The target is a PAS domain-containing protein from an unclassified *Sinorhizobium*.

Target sequence: MAVETLPTMTDCAAPNGEPVYRSQQLRELLGYNLEELDGGGKSRLDGTLDAGVHPHDLAGAKERYAHSLATGEPYGRKHRLGRFDGEYRWVETRAAAMRDETATIVQWNVICPDIGGEVPTHAALA

Starting binder, a nanobody: QVQLQESGGGLVQAGGSLRLSCAASGNTFSTARMGWYRQAPGKEREFVAAIIWGRITKYADSVKGRFTISRDNAKNTVYLQMNSLKPEDTAVYYCASSYSFYWGQGTQVTVSS

This is the structural model for those sequences.
């Protein structure tokens, strides 16, 4: 059986960047579904980033995402993403706008494949 | 920076209960995900439970139905209620935030048969 490199960790997002669909593999990695973020006082996008992105990567990821949303330009960034059991994994998140016949953005297609590598944990005892 | 302080460990008979507490200081970003891990002698540290945004809970299979994680947002404190304890639950229990990035010093739980 050929192992295809299909993107299995994906979101589809509205033009404003809010996820409206999240693939099963990404839901399983993160440990929650999109609707569980609703009602928590944050948007789905902010909730996903704040809870999942490594603290040292977060500000850069937010800034680059905001730039892409404002300009329509593709997004691409390597960052650490937390798995539900506490391990961070390196991913390379890419997002591209899908446009209709009038060049209006109708959705964003987002992938975040695991690119491997270990992420050191902070020592608990000092 | 985040500071985590565990308490509530101790010696308990099998079948008994303990409640661990973890008081956290830090911004809401740093404490959006809080969790408990444990390490028994000679074993690697393993995931026990996590709470995300104060309401989404996850558990290791070995503790489901016996342990309950909860959070008091006003006190920024996370709890692990441990019921029906077994000798194999004996370990040092660590509180962690931002998944496994910030850790407390640990609290010993010993379950005698």
């Amino acid at each position: 059986m050929a192992v295809e490199t299909l993107p299995t960790m994906t979101d589809c997002a509205a033009p404003n960047g809010e996820p409206v669909y999240r693939s099963q593999q990404l839901r399983e990695l993160l440990g929650y579904n999109l609707e569980e973020l609703d009602g928590g006082g944050k948007s789905r996008l902010d909730g996903t980033l704040d809870a999942g992105v490594h603290p040292h990567d977060l500000a850069g990821a937010k800034e680059r995402y905001a730039h892409s949303l404002a300009t329509g330009e593709p997004y691409g960034r390597k960052h650490r993403l937390g798995r539900f059991d506490g391990e961070y994994r390196w991913v390379e998140t890419r997002a591209a706008a899908m446009r209709d016949e009038t060049a209006t953005i109708v959705q964003w297609n987002v992938i975040c494949p695991d690119i491997g590598g270990e992420v050191p944990t902070h020592a608990a005892l000092a | 920076q985040v500071q985590l302080q565990e308490s509530g460990g101790g010696l308990v008979q099998a079948g008994g209960s303990l409640r661990l507490s973890c008081a956290a200081s830090g911004n809401t970003f740093s404490t959006a995900r809080m969790g408990w891990y444990r390490q028994a002698p000679g074993k690697e540290r393993e995931f026990v439970a996590a709470i995300i945004w104060g309401r989404i809970t996850k558990y290791a299979d070995s503790v489901k139905g016996r342990f309950t994680i909860s959070r008091d947002n006003a006190k920024n404190t996370v709890y692990l209620q441990m019921n029906s304890l077994k000798p194999e639950d004996t370990a040092v229990y660590y509180c962690a935030s931002s998944y496994s990035f910030y850790w407390g010093q640990g609290t010993q739980v010993t379950v005698s048969s």

No laboratory measurement supports anything below: the structures and the verdicts on binding alike are computed predictions.

The first round makes two swaps in the starting nanobody, p.Trp53Arg/p.Ser98Phe (residues are counted straight along each chain). The double variant is a poorer predicted binder than the baseline, so the baseline stays. In the baseline, the binder's Trp53, in CDR2, lies against the target's Lys42, Gly47, Asp50 and Ala51. Ser98, in CDR3, rests on the target's Pro55, and its backbone hydrogen-bonds to Tyr88. The model cannot place the variant reliably, so the contacts do not explain the drop, and neither swap can be singled out.

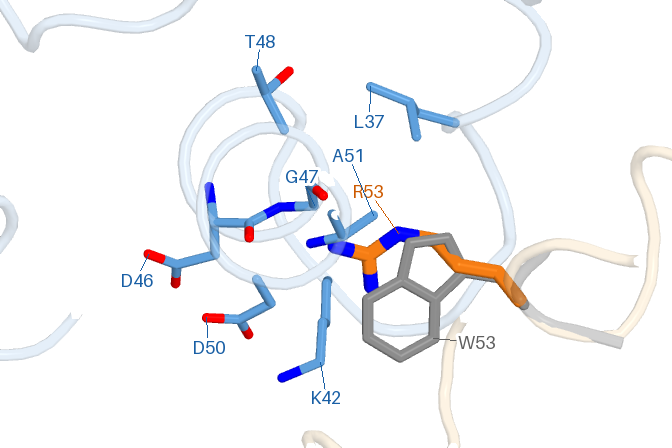
Close-up of p.Trp53Arg laid onto the earlier design's pose, with the old side chain gray, the new one orange and target residues, including Lys42, Gly47, Asp50 and Ala51, blue. These views use one predicted model apiece and draw its polar contacts as dashes; the text goes by what most predictions agree on, which may be fewer bonds.

The next round returns to position 53 with a single swap, p.Trp53Asn. It is a better predicted binder than the baseline and becomes the new one. Trp53's broad packing gives way to a hydrogen bond from the Asn53 side chain to the backbone of the target's Gly47. Nearby, the binder's Arg55 gains a hydrogen bond to the backbone of Asp38, and Lys58 now rests on Tyr32. A plausible reading is that a compact polar side chain suits this partly polar patch better than a large aromatic one.

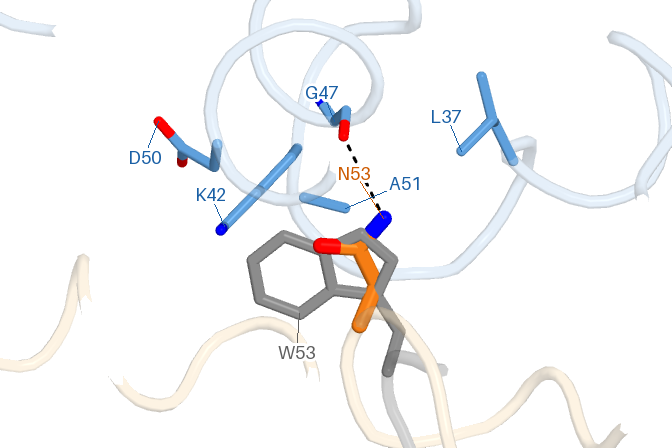
Close-up of p.Trp53Asn beside the target's Lys42, Gly47, Asp50 and Ala51.

Round three moves to CDR1 with p.Ala32Leu, a poorer predicted binder than the Asn53 baseline, which is kept. Ala32 is a small residue sitting against the target's Asp50. No dependable placement emerges for Leu32, but a bulkier, greasy side chain is probably a poor match for an acidic neighbor.

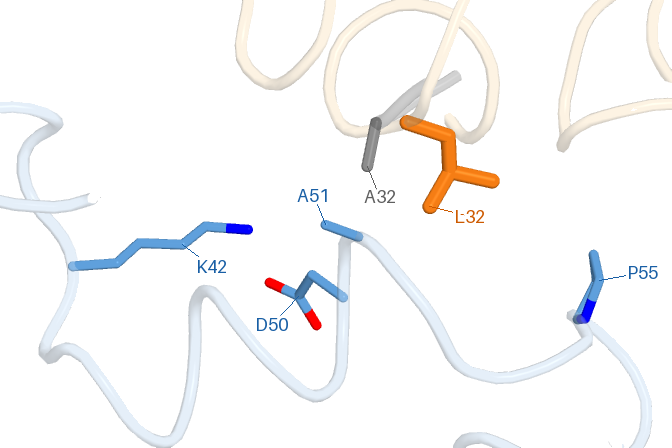
Close-up of p.Ala32Leu near the target's Lys42, Asp50, Ala51 and Pro55.

Round four combines p.Ala32Leu/p.Asn53Glu/p.Ser98Val. Again the result is a poorer predicted binder, and nothing is carried forward. At stake are Ala32's contact with Asp50, Asn53's hydrogen bond to the Gly47 backbone, and Ser98's place between Pro55 and Tyr88. The variant's pose is too uncertain to show which of these survive. Leu32 already did poorly alone, so it may contribute here; the shares of Glu53 and Val98 remain unknown.

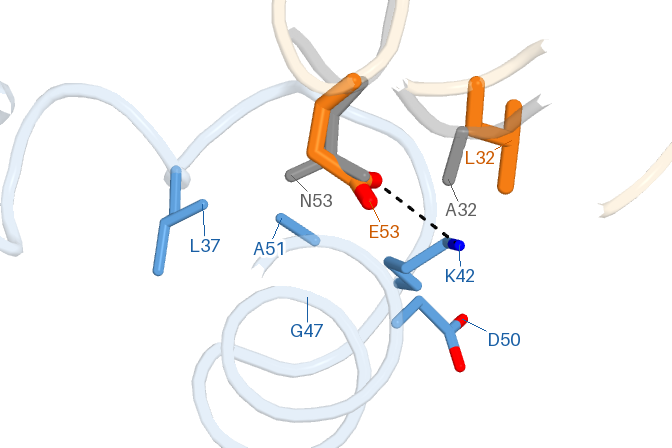
Close-up of p.Asn53Glu and p.Ala32Leu, with the target's Leu37, Lys42, Gly47, Asp50 and Ala51.

Round five changes two neighbors in CDR3, p.Ser98Asn/p.Tyr99Gly. The pair is a better predicted binder and becomes the baseline. Asn98 keeps both the contact with Pro55 and the backbone hydrogen bond to Tyr88. Tyr99 had been spread over Ala51, Gly52, Gly82, Arg83, Gly86 and Tyr88, with hydrogen bonds to the backbones of Ala51 and Gly82; Gly99 only grazes Gly86. Meanwhile the binder's Arg33 exchanges its hydrogen bond to the Phe84 backbone for others to the backbones of Ala51 and Arg83 and to Tyr88, while Lys58 leaves Tyr32. Perhaps removing Tyr99's bulk gives Arg33 room to make these bonds, though the two swaps are not separated.

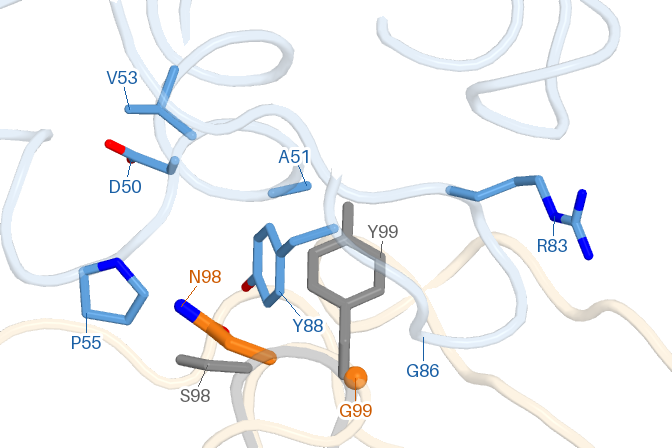
Close-up of p.Tyr99Gly and p.Ser98Asn near the target's Ala51, Pro55, Arg83, Gly86 and Tyr88.

Round six tests p.Asn98Tyr alone. This is a far poorer predicted binder, and Asn98 stays. Tyr98 lies against both Pro55 and Tyr88, but the backbone hydrogen bond to Tyr88 is gone. Arg33 also loses its bond to Tyr88, and Asn53 loses a hydrogen bond to Lys42 and its contact with Gly47. The likely problem is size: a large ring at 98 may crowd the long Arg33.

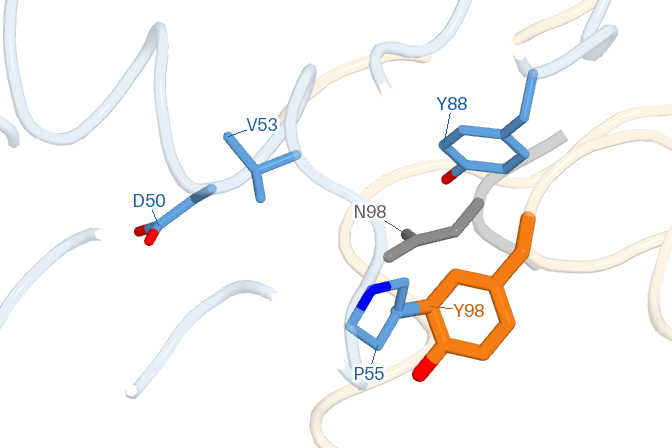
Close-up of p.Asn98Tyr beside the target's Asp50, Val53, Pro55 and Tyr88.

Round seven brings together p.Phe29Tyr/p.Gly99Ser/p.Phe101Thr. The triple variant is about as good a predicted binder as the baseline, which is retained. Tyr29, in CDR1, adds Asp50 to Phe29's existing contact with the target's Leu58, and Ser99 settles against Pro55. Against that, Thr101 loses the footing Phe101 had on His54 and His56, and Arg33 gives up its hydrogen bond to the Arg83 backbone. These gains and losses may roughly cancel.

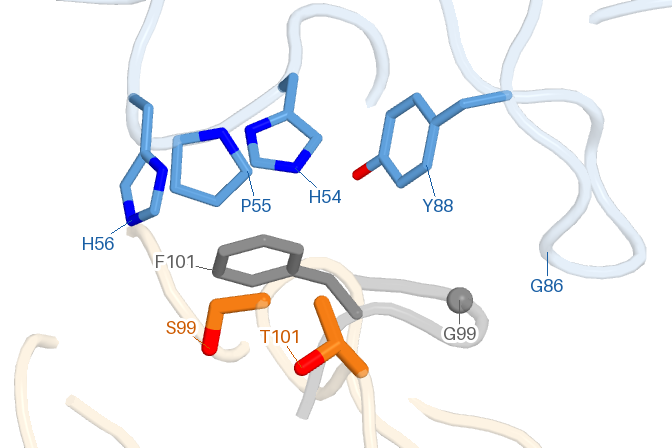
Close-up of p.Phe101Thr and p.Gly99Ser with the target's His54, Pro55, His56, Gly86 and Tyr88.

Round eight swaps three residues, p.Arg55Thr/p.Ser100Gly/p.Tyr102Arg. It yields a poorer predicted binder, and the baseline holds. Arg55, in CDR2, hydrogen-bonds to the backbones of Glu36 and Asp38 and rests on Gly40, whereas Thr55 has only a glancing contact with Glu36. Ser100 and Tyr102 make only light contacts to begin with; Gly100 brushes Ala123, and Arg102 finds no lasting partner. Asn53 also loses its bond to Lys42. Thr55's shorter reach could be part of the cause, but this round cannot isolate it.

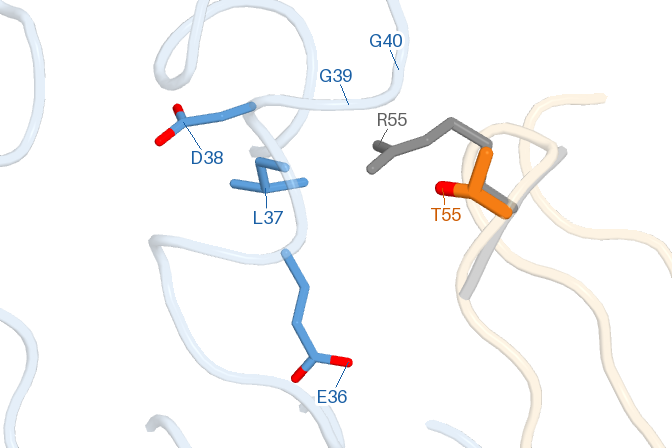
Close-up of p.Arg55Thr along the target's Glu36, Leu37, Asp38, Gly39 and Gly40.

Round nine takes one of those swaps by itself, p.Ser100Gly. On its own it is neither a better nor a poorer predicted binder to any clear degree, and it is not adopted. Ser100 lightly meets Gly86 and His122; Gly100 lightly meets Thr121 and His122. With so little contact at stake, a near-neutral result makes sense, even though Asn53 again loses its bond to Lys42. The previous round's drop therefore probably owes more to Thr55, Arg102 or both.

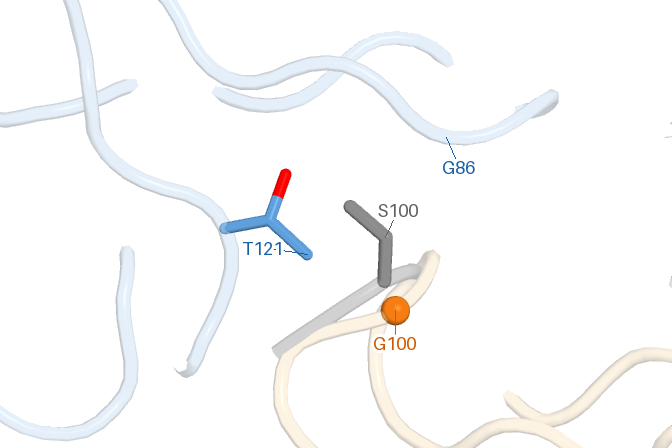
Close-up of p.Ser100Gly near the target's Gly86 and Thr121.

Round ten pairs p.Asn53Trp/p.Lys58Arg in CDR2. The pair is a poorer predicted binder, so Asn53 and Lys58 remain. Trp53 covers more of the target, touching Leu37, Gly40, Lys42, Gly47 and Ala51, but Asn53's hydrogen bonds to Lys42 and the Gly47 backbone disappear. Arg58 keeps Lys58's hydrogen bond to the Gly31 backbone and adds a salt bridge with Glu36, trading contact with Phe84 for Tyr32. Arg33 loses its bond to Tyr88. The loss of Asn53's polar contacts may outweigh the extra packing, in keeping with round two, but the pair is not separated.

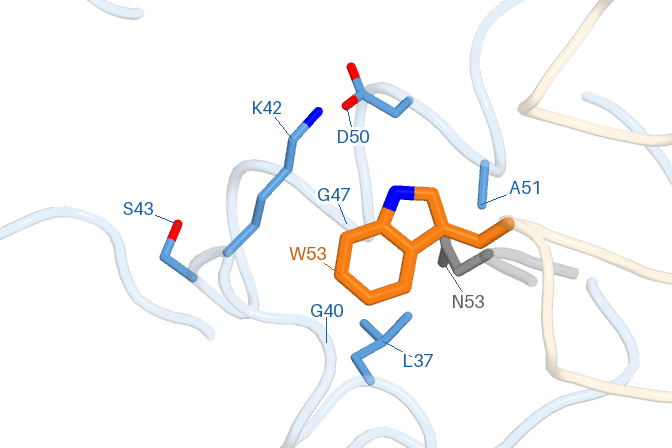
Close-up of p.Asn53Trp over the target's Leu37, Gly40, Lys42, Gly47 and Ala51.

Round eleven changes all three loops with p.Arg33Asn/p.Arg55Asn/p.Asn98Tyr. Together they make a better predicted binder and form the new baseline. The nanobody shifts on the target. Asn33 keeps only the hydrogen bond to the Ala51 backbone; Asn55 keeps the one to the Glu36 backbone and rests on Gly39 and Gly40. Tyr98 now lies against Phe84, Asp85, Gly86 and Tyr88, with its side chain hydrogen-bonded to the Phe84 backbone. The binder's Ile52 gains Phe84, while Asn53 and Ile56 gain Leu37. Tyr98 did badly beside Arg33 in round six, so the smaller Asn33 may be what makes room for it; no variant tests that directly.

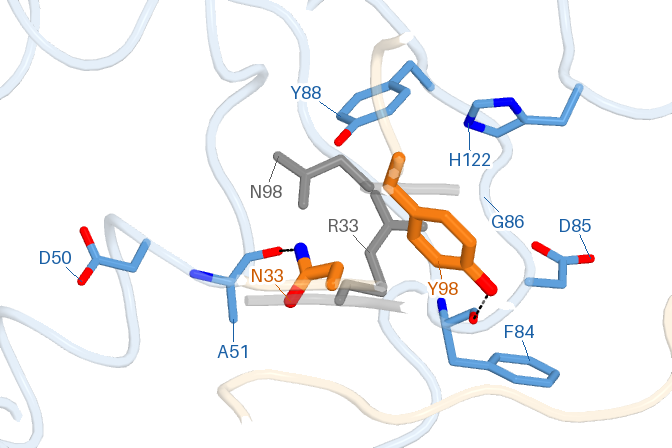
Close-up of p.Asn98Tyr and p.Arg33Asn with the target's Ala51, Phe84, Asp85, Gly86 and Tyr88.

Round twelve applies p.Ile52Leu/p.Ser100Met to this new baseline. The outcome is a far poorer predicted binder, and both swaps are dropped. Ile52 sits against Tyr32 and Phe84, while Ser100 just reaches Leu125. The variant has no trustworthy pose. Position 100 took a smaller residue without much change in round nine, so Met100's bulk is one suspect, but Leu52 cannot be cleared.

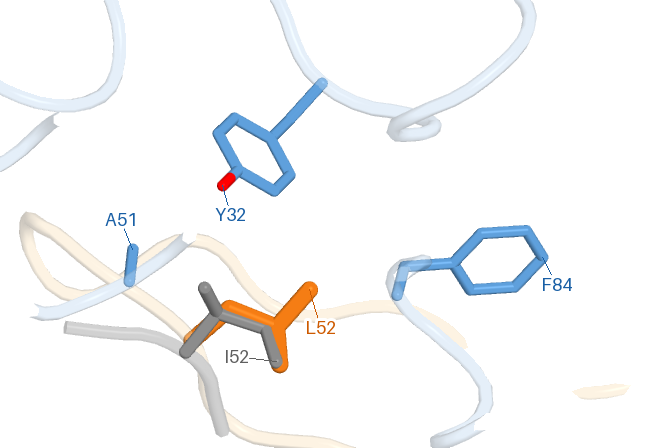
Close-up of p.Ile52Leu, laid onto the earlier design's pose, near the target's Tyr32, Ala51 and Phe84.

Round thirteen tries p.Gly99Phe. Measured against the baseline, it is a poorer predicted binder, and Gly99 stays. Gly99 grazes His54, Pro55 and Tyr88; Phe99, despite its size, only grazes Asp50 and Pro55. Phe101 gains His54 and Trp103 gains Ala124, but Tyr37 loses its hydrogen bond to the Asp85 backbone, Asn53 loses Lys42 and Lys58 loses Tyr32. The added bulk seems to disturb neighboring contacts while earning little itself.

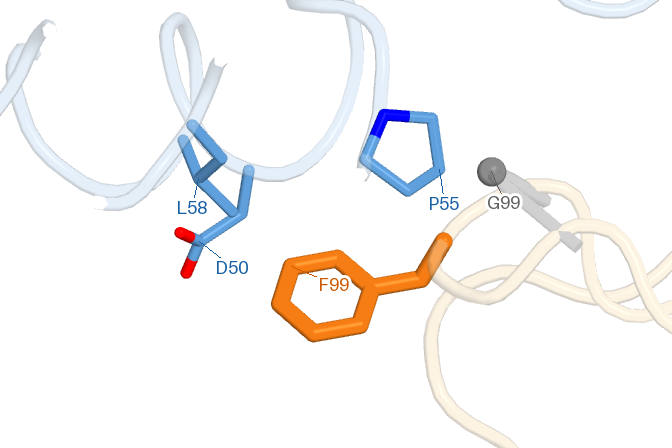
Close-up of p.Gly99Phe, the old binder laid onto the new pose, with the target's Asp50, Pro55 and Leu58.

Round fourteen joins p.Asn53Asp/p.Tyr98Asn. The double variant is a far poorer predicted binder, and neither swap is kept. Asn53 had been touching Leu37 and hydrogen-bonding to Lys42, and Tyr98 had been covering the stretch from Phe84 to Tyr88. The new pose is unreliable. Asn98 lacks the aromatic surface that Tyr98 offers Phe84 and Tyr88, which may hurt now that Arg33 is gone, but Asp53's share is unknown.

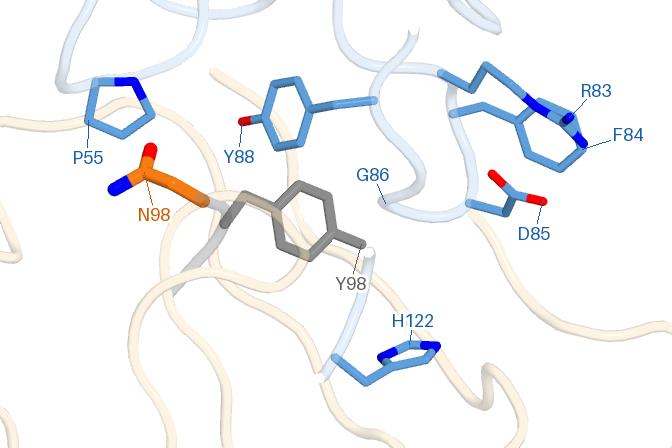
Close-up of p.Tyr98Asn near the target's Phe84, Asp85, Gly86, Tyr88 and His122.

Round fifteen combines p.Ile56Val/p.Gly99Phe. It proves a far poorer predicted binder, and the baseline is unchanged. Val56 keeps Glu36 but loses Ile56's contacts with Tyr32 and Leu37. The pose shifts: Phe99 now meets Phe84, and Phe101 gains His54, while hydrogen bonds are lost from Tyr37 to the Asp85 backbone, Asn53 to Lys42 and Tyr98 to the Phe84 backbone. Phe99 was already unfavorable alone, and Val56's smaller size may add to the damage.

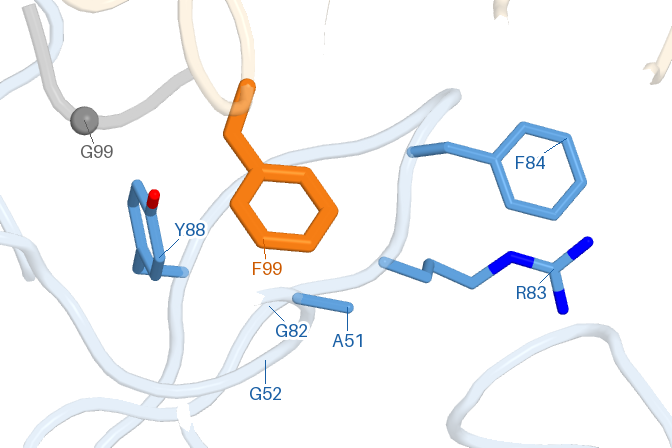
Close-up of p.Gly99Phe, the old binder laid onto the new pose, near the target's Ala51, Arg83, Phe84 and Tyr88.

Round sixteen makes the swaps p.Asn53Ile/p.Ile56His/p.Phe101Tyr. This trio, too, is a far poorer predicted binder, and none of it is carried on. The baseline's Asn53 bonds to Lys42, Ile56 nestles among Tyr32, Glu36 and Leu37, and Phe101 rests on Pro120 and Leu125. The variant cannot be placed with confidence. Ile53 has no polar group to replace the bond to Lys42, a likely cost, though the three effects remain tangled.

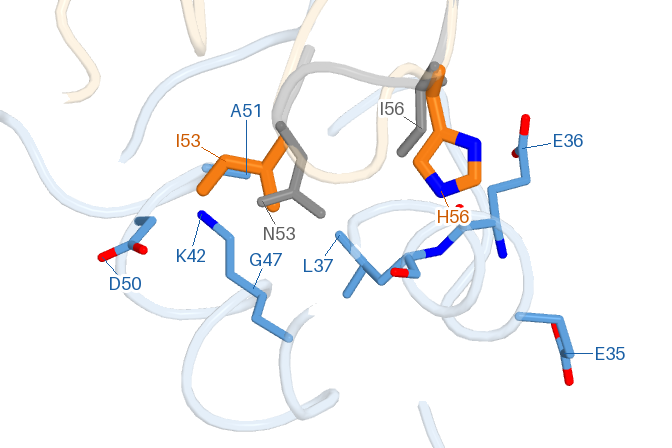
Close-up of p.Asn53Ile and p.Ile56His, laid onto the earlier design's pose, with the target's Glu36, Leu37, Lys42 and Gly47.

Round seventeen makes one small swap in CDR3, p.Ser97Thr. It is a poorer predicted binder, and Ser97 stays. Neither residue has a lasting contact with the target, yet the pose shifts. Tyr37 exchanges its hydrogen bond to the Asp85 backbone for one to that of Phe84 and gains Gly86, and Arg45 bonds to the Gly86 backbone. Asn33 loses its bond to Ala51, and Phe47 leaves Asp85. The contacts do not show why this costs predicted affinity; any effect of Thr97 must be indirect.

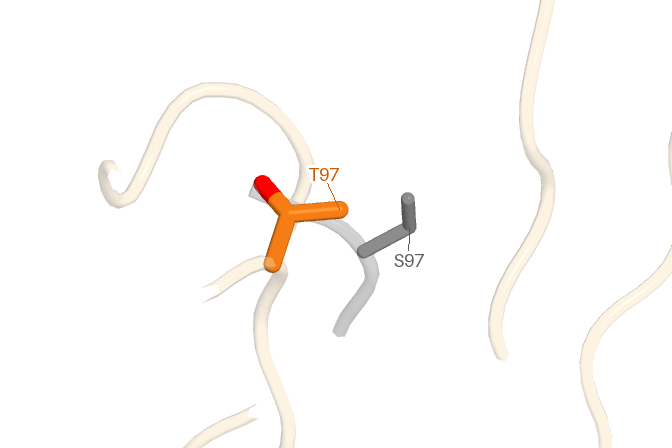
Close-up of p.Ser97Thr, where no target residue is close enough to be drawn.

The best design overall is the one from round eleven, a far better predicted binder than the start, with a moderately confident modelled interface. It differs from the start by p.Arg33Asn/p.Trp53Asn/p.Arg55Asn/p.Ser98Tyr/p.Tyr99Gly.

Final binder: QVQLQESGGGLVQAGGSLRLSCAASGNTFSTANMGWYRQAPGKEREFVAAIINGNITKYADSVKGRFTISRDNAKNTVYLQMNSLKPEDTAVYYCASYGSFYWGQGTQVTVSS

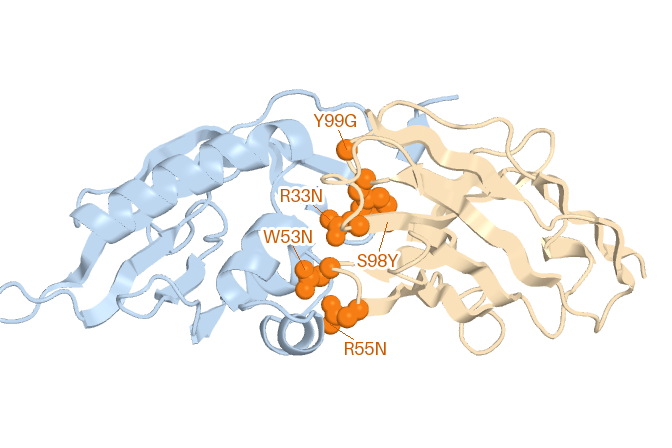
The whole final complex, target pale blue and binder pale orange, with the side chains that differ from the start as orange spheres.

The predictions favor a binder that meets this target with compact polar residues in CDR2 and one well-placed aromatic in CDR3. Position 53 has the clearest preference: Asn beats Trp directly, and no version carrying Arg, Glu, Asp or Ile there improves on its baseline, though those came with other swaps. At 55, a side chain that hydrogen-bonds to the Glu36 backbone looks useful; both Arg and Asn do this, and the combination with Thr fares worse.

Positions 33 and 98 are best chosen together. Tyr98 can cover Phe84 through Tyr88, but it appears in a winning design only alongside Asn33. Gly suits 99, where Phe is unfavorable alone and Ser is roughly neutral in company. Position 32 favors small Ala over Leu, and Ser97 is better left alone. At 100, Gly is tolerated, while Met appears only in a failing pair.

Ile52 and Ile56 supply greasy contacts around Tyr32, Phe84 and Leu37, and Lys58 pairs its positive charge with Glu36. Keeping them is the cautious choice, since their replacements were tried only in combinations, none of which did better. Phe101 is less settled: Thr was tolerated in an earlier mixed variant, while Tyr belonged to a failing one. Above all, the predictions warn against adding bulk for its own sake: Trp53 and Phe99 show that a larger side chain can cost more than it brings.